Side-chain replacements in a minibinder against a STAS/SEC14 domain protein

The target was a STAS/SEC14 domain-containing protein from Pseudomonadota.

Target sequence: MFKVTRSGDQRIDVDFTGKLDSEAMRVALDELIQAAEGIEHGKMFYRVGSFEWPTLGAVGVELKRIPQLLRLIRQFDRVAVVADQQWLRTASEVEGALIPGLTIKAFDSIHEAQAEAWLQQ

Starting binder sequence: SKEQFQREYIELLKELKEKFKDFPDDPNLIMGIAAVRAVFIAQEPSEKPNPKLFGEAASSIIEAVASGPDGGEKALNIAIDFLKKLLQ

A model of the two together, with the target as the first chain:
Amino acid sequence: MFKVTRSGDQRIDVDFTGKLDSEAMRVALDELIQAAEGIEHGKMFYRVGSFEWPTLGAVGVELKRIPQLLRLIRQFDRVAVVADQQWLRTASEVEGALIPGLTIKAFDSIHEAQAEAWLQQ
Amino acid sequence: SKEQFQREYIELLKELKEKFKDFPDDPNLIMGIAAVRAVFIAQEPSEKPNPKLFGEAASSIIEAVASGPDGGEKALNIAIDFLKKLLQ
């Protein structure tokens, strides 16, 4: 399940759980691009529930869309990631640190209120 | 081990950052990150990950991404070809 909500003028919330196959990834990316329309300096709250690796087909779908997603990535300046997998938190923050103008900060599920407070700064 | 493989992924991201330290806004960097991430994801759930195959693909991606103005697209294509080989 990959649920995208435009929860404010410059805010998107994502709830992700489970495994994405090719069709689910295609739908998820389309929904994300549509929900982000008009956003500049956006905030994203990204909650990860039960995590499973995507199929190889889904990875291929995402990879072929990357040139189109470059614009989307630059539309956001903060992403809060809520995930209970320590490695996922570390990787997210490191990936964000490579992208100028973007900060990714990760929290475990017991610190979700702190993730929200950080995101609104 | 999984932890060691995960640390190798993080080290590759640091290598990408170092290669683009003078050009941090180059869109080729994001494409390089995406390519390395895709190859890592394709290997991570494997019961028997292949460190040599991953290392060869990752080295080719990092070399391609810094090779010129189309380096990011070259890096993405290397990752796509890697996925195609795994699906055969």

All structures and binding outcomes here were computational estimates, and none was measured.

The first design made the binder replacement Arg37His in helix 2, where arginine formed salt bridges with target Glu62 and Glu95. Against the reference (the best design so far, initially the starting binder), it was predicted to bind far more poorly. No reliable pose emerged. Histidine, shorter and mostly neutral, probably could not bridge the two carboxylates.

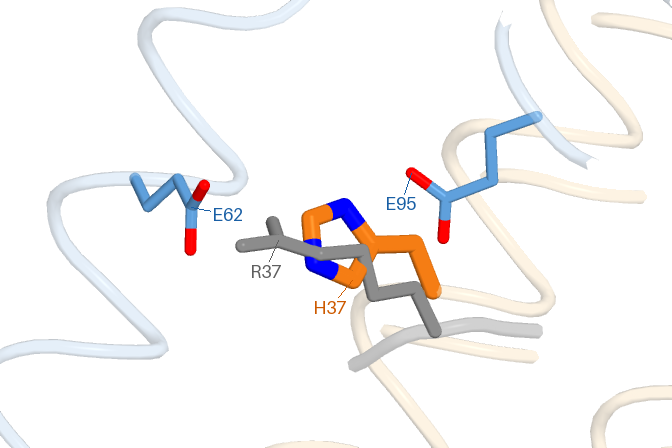
Arg37His near target Glu62 and Glu95, with the old side chain gray, the new one orange and target residues blue. Each close-up shows one of several predicted models, with close polar atoms joined by dashes; only those that persist from model to model count as bonds in the text.

Gln6Ser+Tyr9Gln changed helix 1, where Gln6 rested against target Trp87 and Tyr9 hydrogen-bonded to target Glu95. The computed verdict was a large loss, with the binder's placement uncertain. Either shorter side chain might have failed to reach its partner.

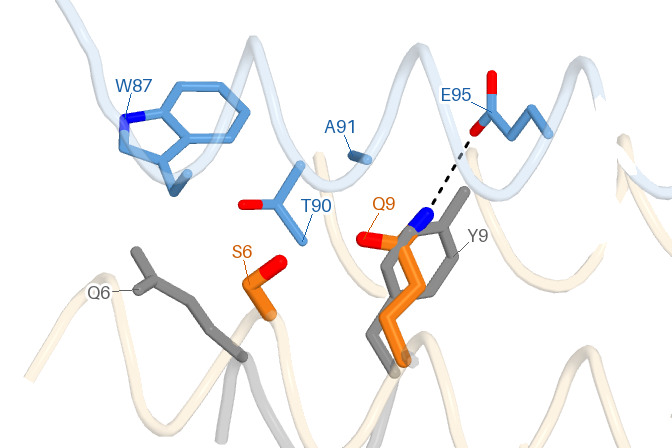
Gln6Ser+Tyr9Gln with target Trp87, Thr90, Ala91 and Glu95.

Ile30Val trimmed a helix 2 residue lying against target Leu70 and Ile73. Judged against the reference, it conferred little change in predicted binding and was not kept. Valine met target Leu70 and Ile99, apparently trading one hydrophobic partner for another.

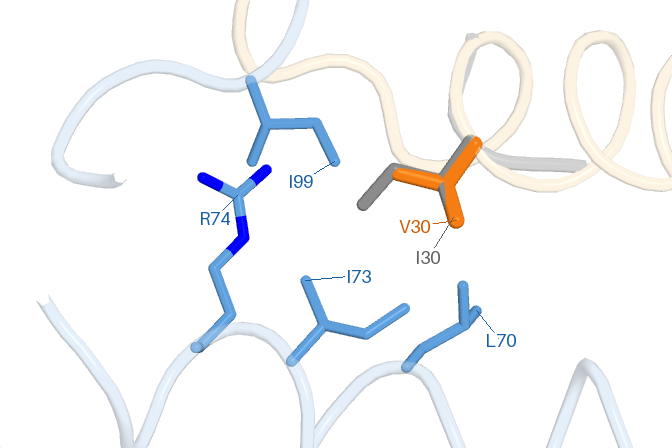
Ile30Val with target Leu70, Ile73, Arg74 and Ile99.

Met31Trp enlarged the next binder residue, which touched target Leu70. Modelled binding was severely impaired, and no dependable complex was found. A rigid indole may not have fitted where flexible methionine did.

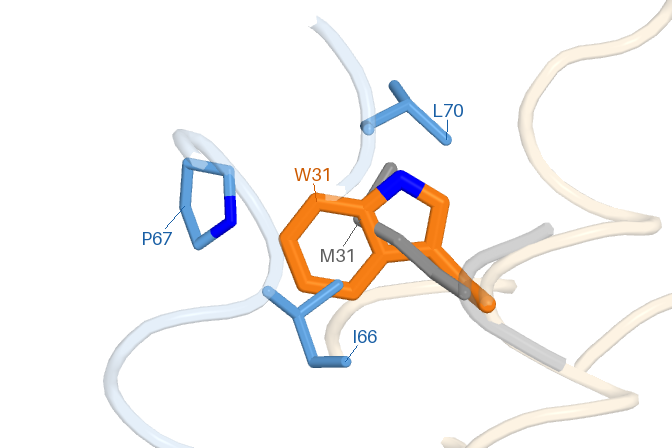
Met31Trp with target Ile66, Pro67 and Leu70.

Glu44Gln neutralized a helix 2 residue lying on target Trp53. With it in place, the target was predicted to be engaged better, and this design became the reference. Glutamine kept the same partner, so the contacts did not explain the gain. A neutral amide may cost less than a carboxylate to withdraw from water beside an aromatic ring.

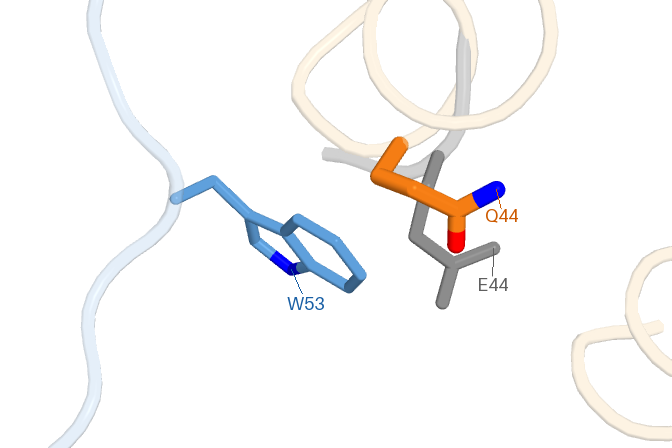
Glu44Gln with target Trp53.

Ile41Trp+Leu83Phe introduced rings in helices 2 and 4, where Ile41 touched target Trp53 and Pro54, and Leu83 touched target Val59. Predicted binding deteriorated. The binder sat differently: tryptophan kept the old partners, reached target Val59 and hydrogen-bonded to target Glu62, while phenylalanine made no lasting contact. The added bulk may have forced a poorer overall fit despite the local gains.

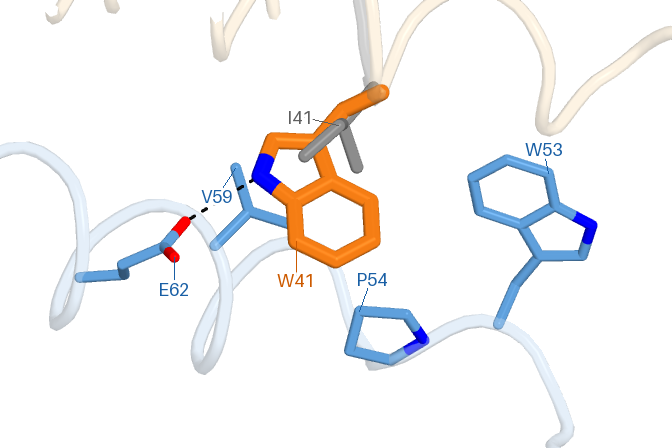
Ile41Trp with target Trp53, Pro54, Val59 and Glu62.

Leu13Glu+Ala38Tyr altered residues touching target Val94 and Leu63, respectively. The pair was predicted to leave a far poorer binder, which could not be placed reliably. A charge facing a hydrophobic surface, a large ring in alanine's space, or both could have been responsible.

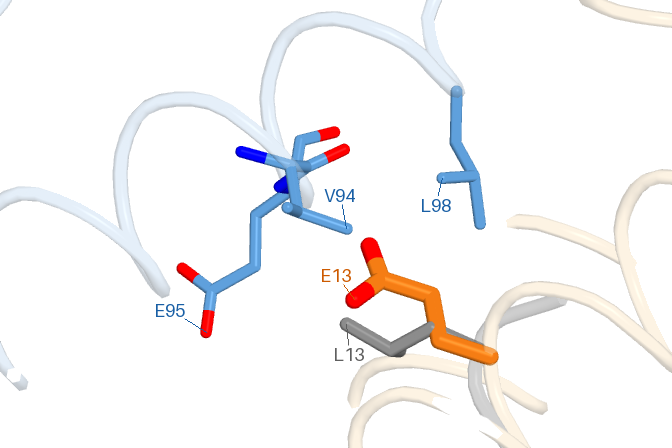
Leu13Glu, laid onto the earlier design's pose, with target Val94, Glu95 and Leu98.

Next came Ile30Leu+Pro45Ala. In the reference, Ile30 touched target Leu70, Ile73 and Ile99, while Pro45 in helix 2 had no consistent partner. The computed verdict was a gain, and both replacements joined Glu44Gln in the reference. Leucine met target Leu70, Arg74 and Ile99, and alanine grazed target Trp53, Pro54 and Leu56. Binder Phe40 gained contact with target Trp53, although some contacts elsewhere lapsed. Leucine's shape or alanine's greater ease in a helix may have helped, but neither was tested alone.

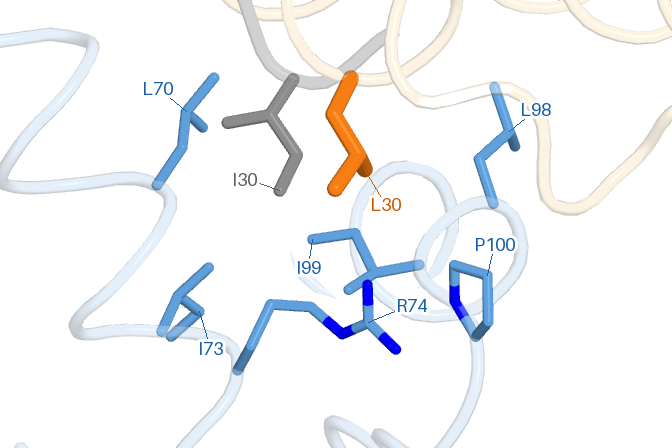
Ile30Leu with target Leu70, Ile73, Arg74 and Ile99.

Gln44Val replaced the amide resting on target Trp53 with a small hydrophobic group. It conferred essentially no change in predicted binding, so glutamine stayed. Valine touched the same ring, suggesting that the earlier gain owed more to removing a charge than to the amide itself.

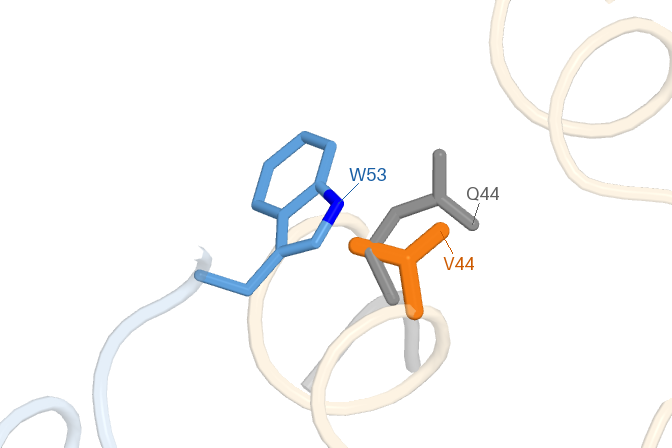
Gln44Val with target Trp53.

Ala42His+Gln44Phe enlarged two helix 2 residues, the first brushing target Leu56 and Val59, the second lying on target Trp53. Computed binding was greatly impaired, with no trustworthy pose. One or both rings probably crowded this end of the interface.

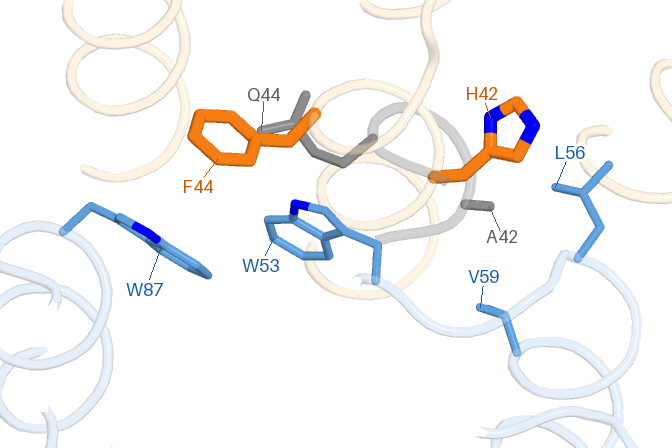
Ala42His+Gln44Phe with target Trp53, Leu56, Val59 and Trp87.

Leu13Phe+Phe40Asn changed the leucine against target Val94 and the phenylalanine against target Trp53 and Trp87. With both in place, the target was predicted to be engaged far worse. Binder Phe13 touched target Val94 and Leu98, but the asparagine found no stable partner. Lost aromatic packing at position 40 was a plausible cause, even though binder Phe5 now reached both tryptophans, but the replacements were not tested separately.

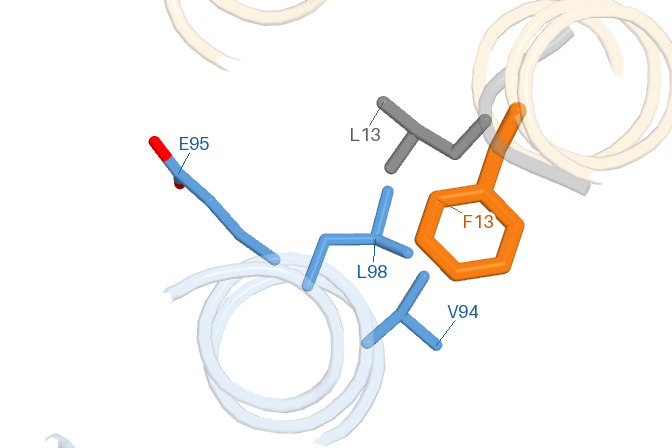
Leu13Phe with target Val94, Glu95 and Leu98.

Ala34Glu+Leu83Tyr replaced an alanine touching target Ile66 and a leucine touching target Leu56 and Val59. Predicted binding remained comparable, and the reference stood. Tyrosine lay along target Leu56, Val59, Gly60 and Leu63, hydrogen-bonding to the backbone of Leu56 and Gly60. The glutamate met target Leu70, while binder Arg37 lost its salt bridge to target Glu95. Gains and losses may have cancelled.

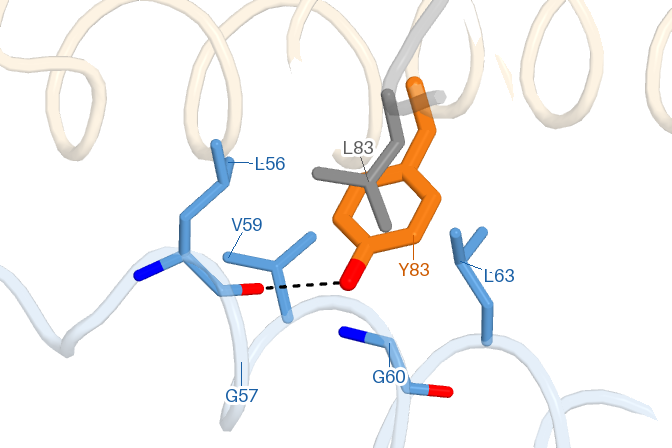
Leu83Tyr with target Leu56, Gly57, Val59, Gly60 and Leu63.

Ile33Val+Leu83Tyr paired that same helix 4 replacement with the trimming of a helix 2 residue touching target Leu98. This was predicted to make a better binder, and both replacements entered the reference. Valine still touched target Leu98. Tyrosine again covered target Leu56, Val59, Gly60 and Leu63, with a hydrogen bond to the Leu56 backbone. Because glycine has no side chain, target Gly60 probably left room for the ring and its hydroxyl to approach the helix, although valine may also have contributed to the gain.

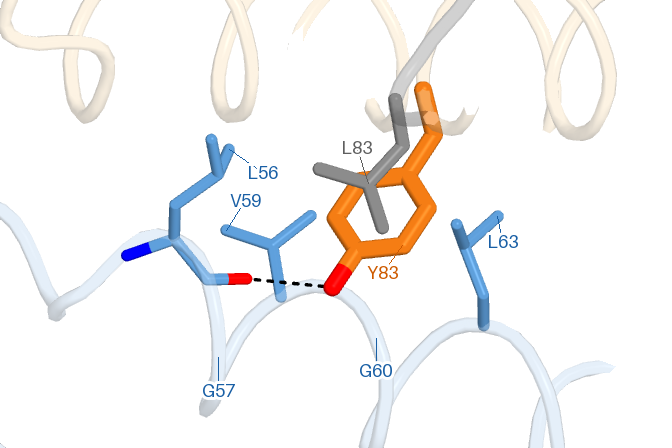
Leu83Tyr beside target Leu56, Gly57, Val59, Gly60 and Leu63.

Ala79Val enlarged a helix 4 residue that had no persistent target contact in the reference. The computed verdict was neutral, and alanine stayed. Valine reached target Leu63, but binder Ala38 lost contact with that same residue, so packing seemed merely redistributed.

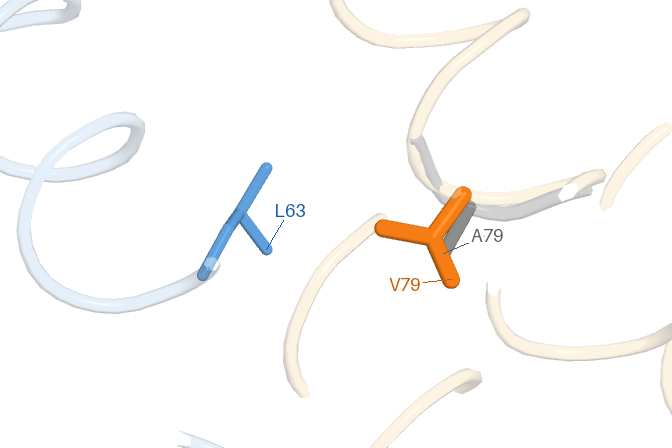
Ala79Val with target Leu63.

Gln6Ile+Pro24Leu changed the glutamine on target Trp87 and a loop proline skimming target Pro100. Judged against the reference, the pair conferred no clear change in predicted binding and was dropped. Isoleucine touched target Trp53 and Trp87, while leucine only brushed target Ala97, Leu98 and Pro100. Position 6 apparently did not require a polar group.

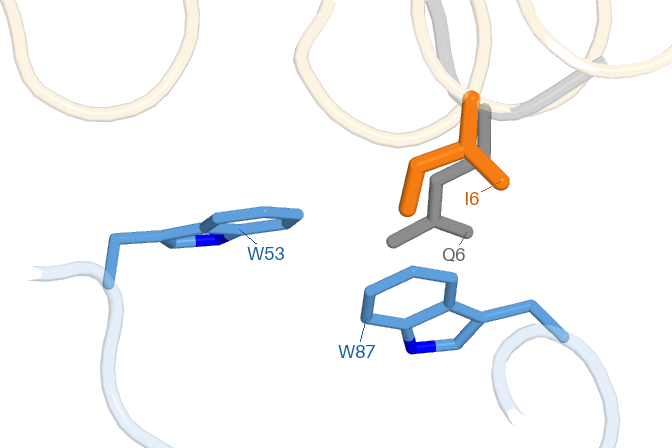
Gln6Ile with target Trp53 and Trp87.

Gln6Ser, this time alone, shortened the side chain resting on target Trp87. Modelled binding was severely impaired. The binder adopted another pose, in which serine had no regular partner. Together with the tolerance for isoleucine, this suggested that position 6 needed enough bulk to reach the tryptophan. It also meant that the loss with Gln6Ser+Tyr9Gln said little about binder Tyr9.

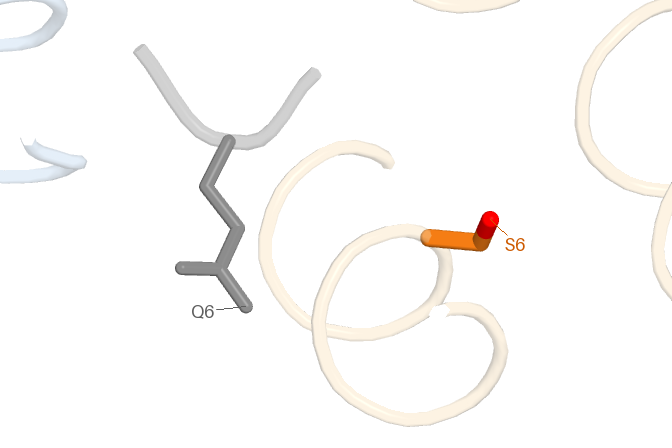
Gln6Ser, with the old binder laid onto the new pose and no target residue near enough to draw.

Ala45Arg+Tyr83Ile replaced an alanine that now lay against target Leu56 and the tyrosine bonded to that residue's backbone. Predicted binding deteriorated sharply. Arginine hydrogen-bonded to the backbone of target Trp53 and Pro54 but came close to target Lys19, another positive charge. Isoleucine kept target Leu56 and Val59 while losing Gly60, Leu63 and the hydrogen bond. Repulsion, the missing tyrosine, or both probably outweighed the new bonds.

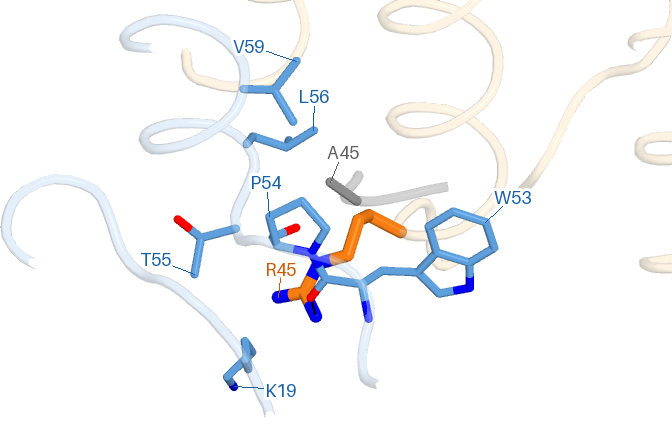
Ala45Arg with target Lys19, Trp53, Pro54 and Leu56.

The best design overall carried Ile30Leu+Ile33Val+Glu44Gln+Pro45Ala+Leu83Tyr. It was predicted to bind far better than the starting binder, and its interface was modelled with confidence.

Final binder sequence: SKEQFQREYIELLKELKEKFKDFPDDPNLLMGVAAVRAVFIAQQASEKPNPKLFGEAASSIIEAVASGPDGGEKALNIAIDFYKKLLQ

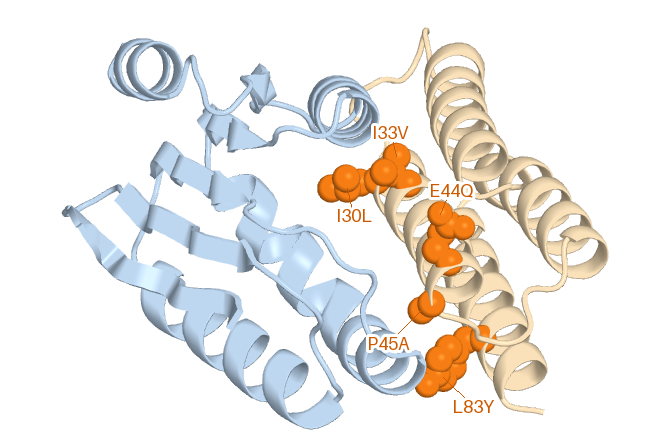
The whole final complex, with the target pale blue, the binder pale orange and side chains that differ from the start as orange spheres.

For this target, the predictions favored a largely hydrophobic binder face around Arg37, whose long, positive side chain paired with target Glu62 and Glu95. On helix 1, they favored glutamine or a similarly sized residue at position 6 against target Trp87, while Tyr9 bonded to target Glu95 and Leu13 covered target Val94. On helix 2, they favored aliphatic residues at 30 and 33 against target Leu70, Leu98 and Ile99. Around target Trp53, Pro54 and Leu56, the preferred set was phenylalanine at 40, isoleucine at 41, a modest uncharged residue at 44 and alanine at 45. On helix 4, Tyr83 supplied both packing and a hydrogen bond to the target backbone.

The predictions disfavored histidine at binder position 37, serine at 6 and tryptophan at 31. With less certainty, since these came in pairs, they also argued against rings at 38, 41, 42 and 44, a negative charge at 13, a positive charge at 45, and giving up Phe40 or Tyr83.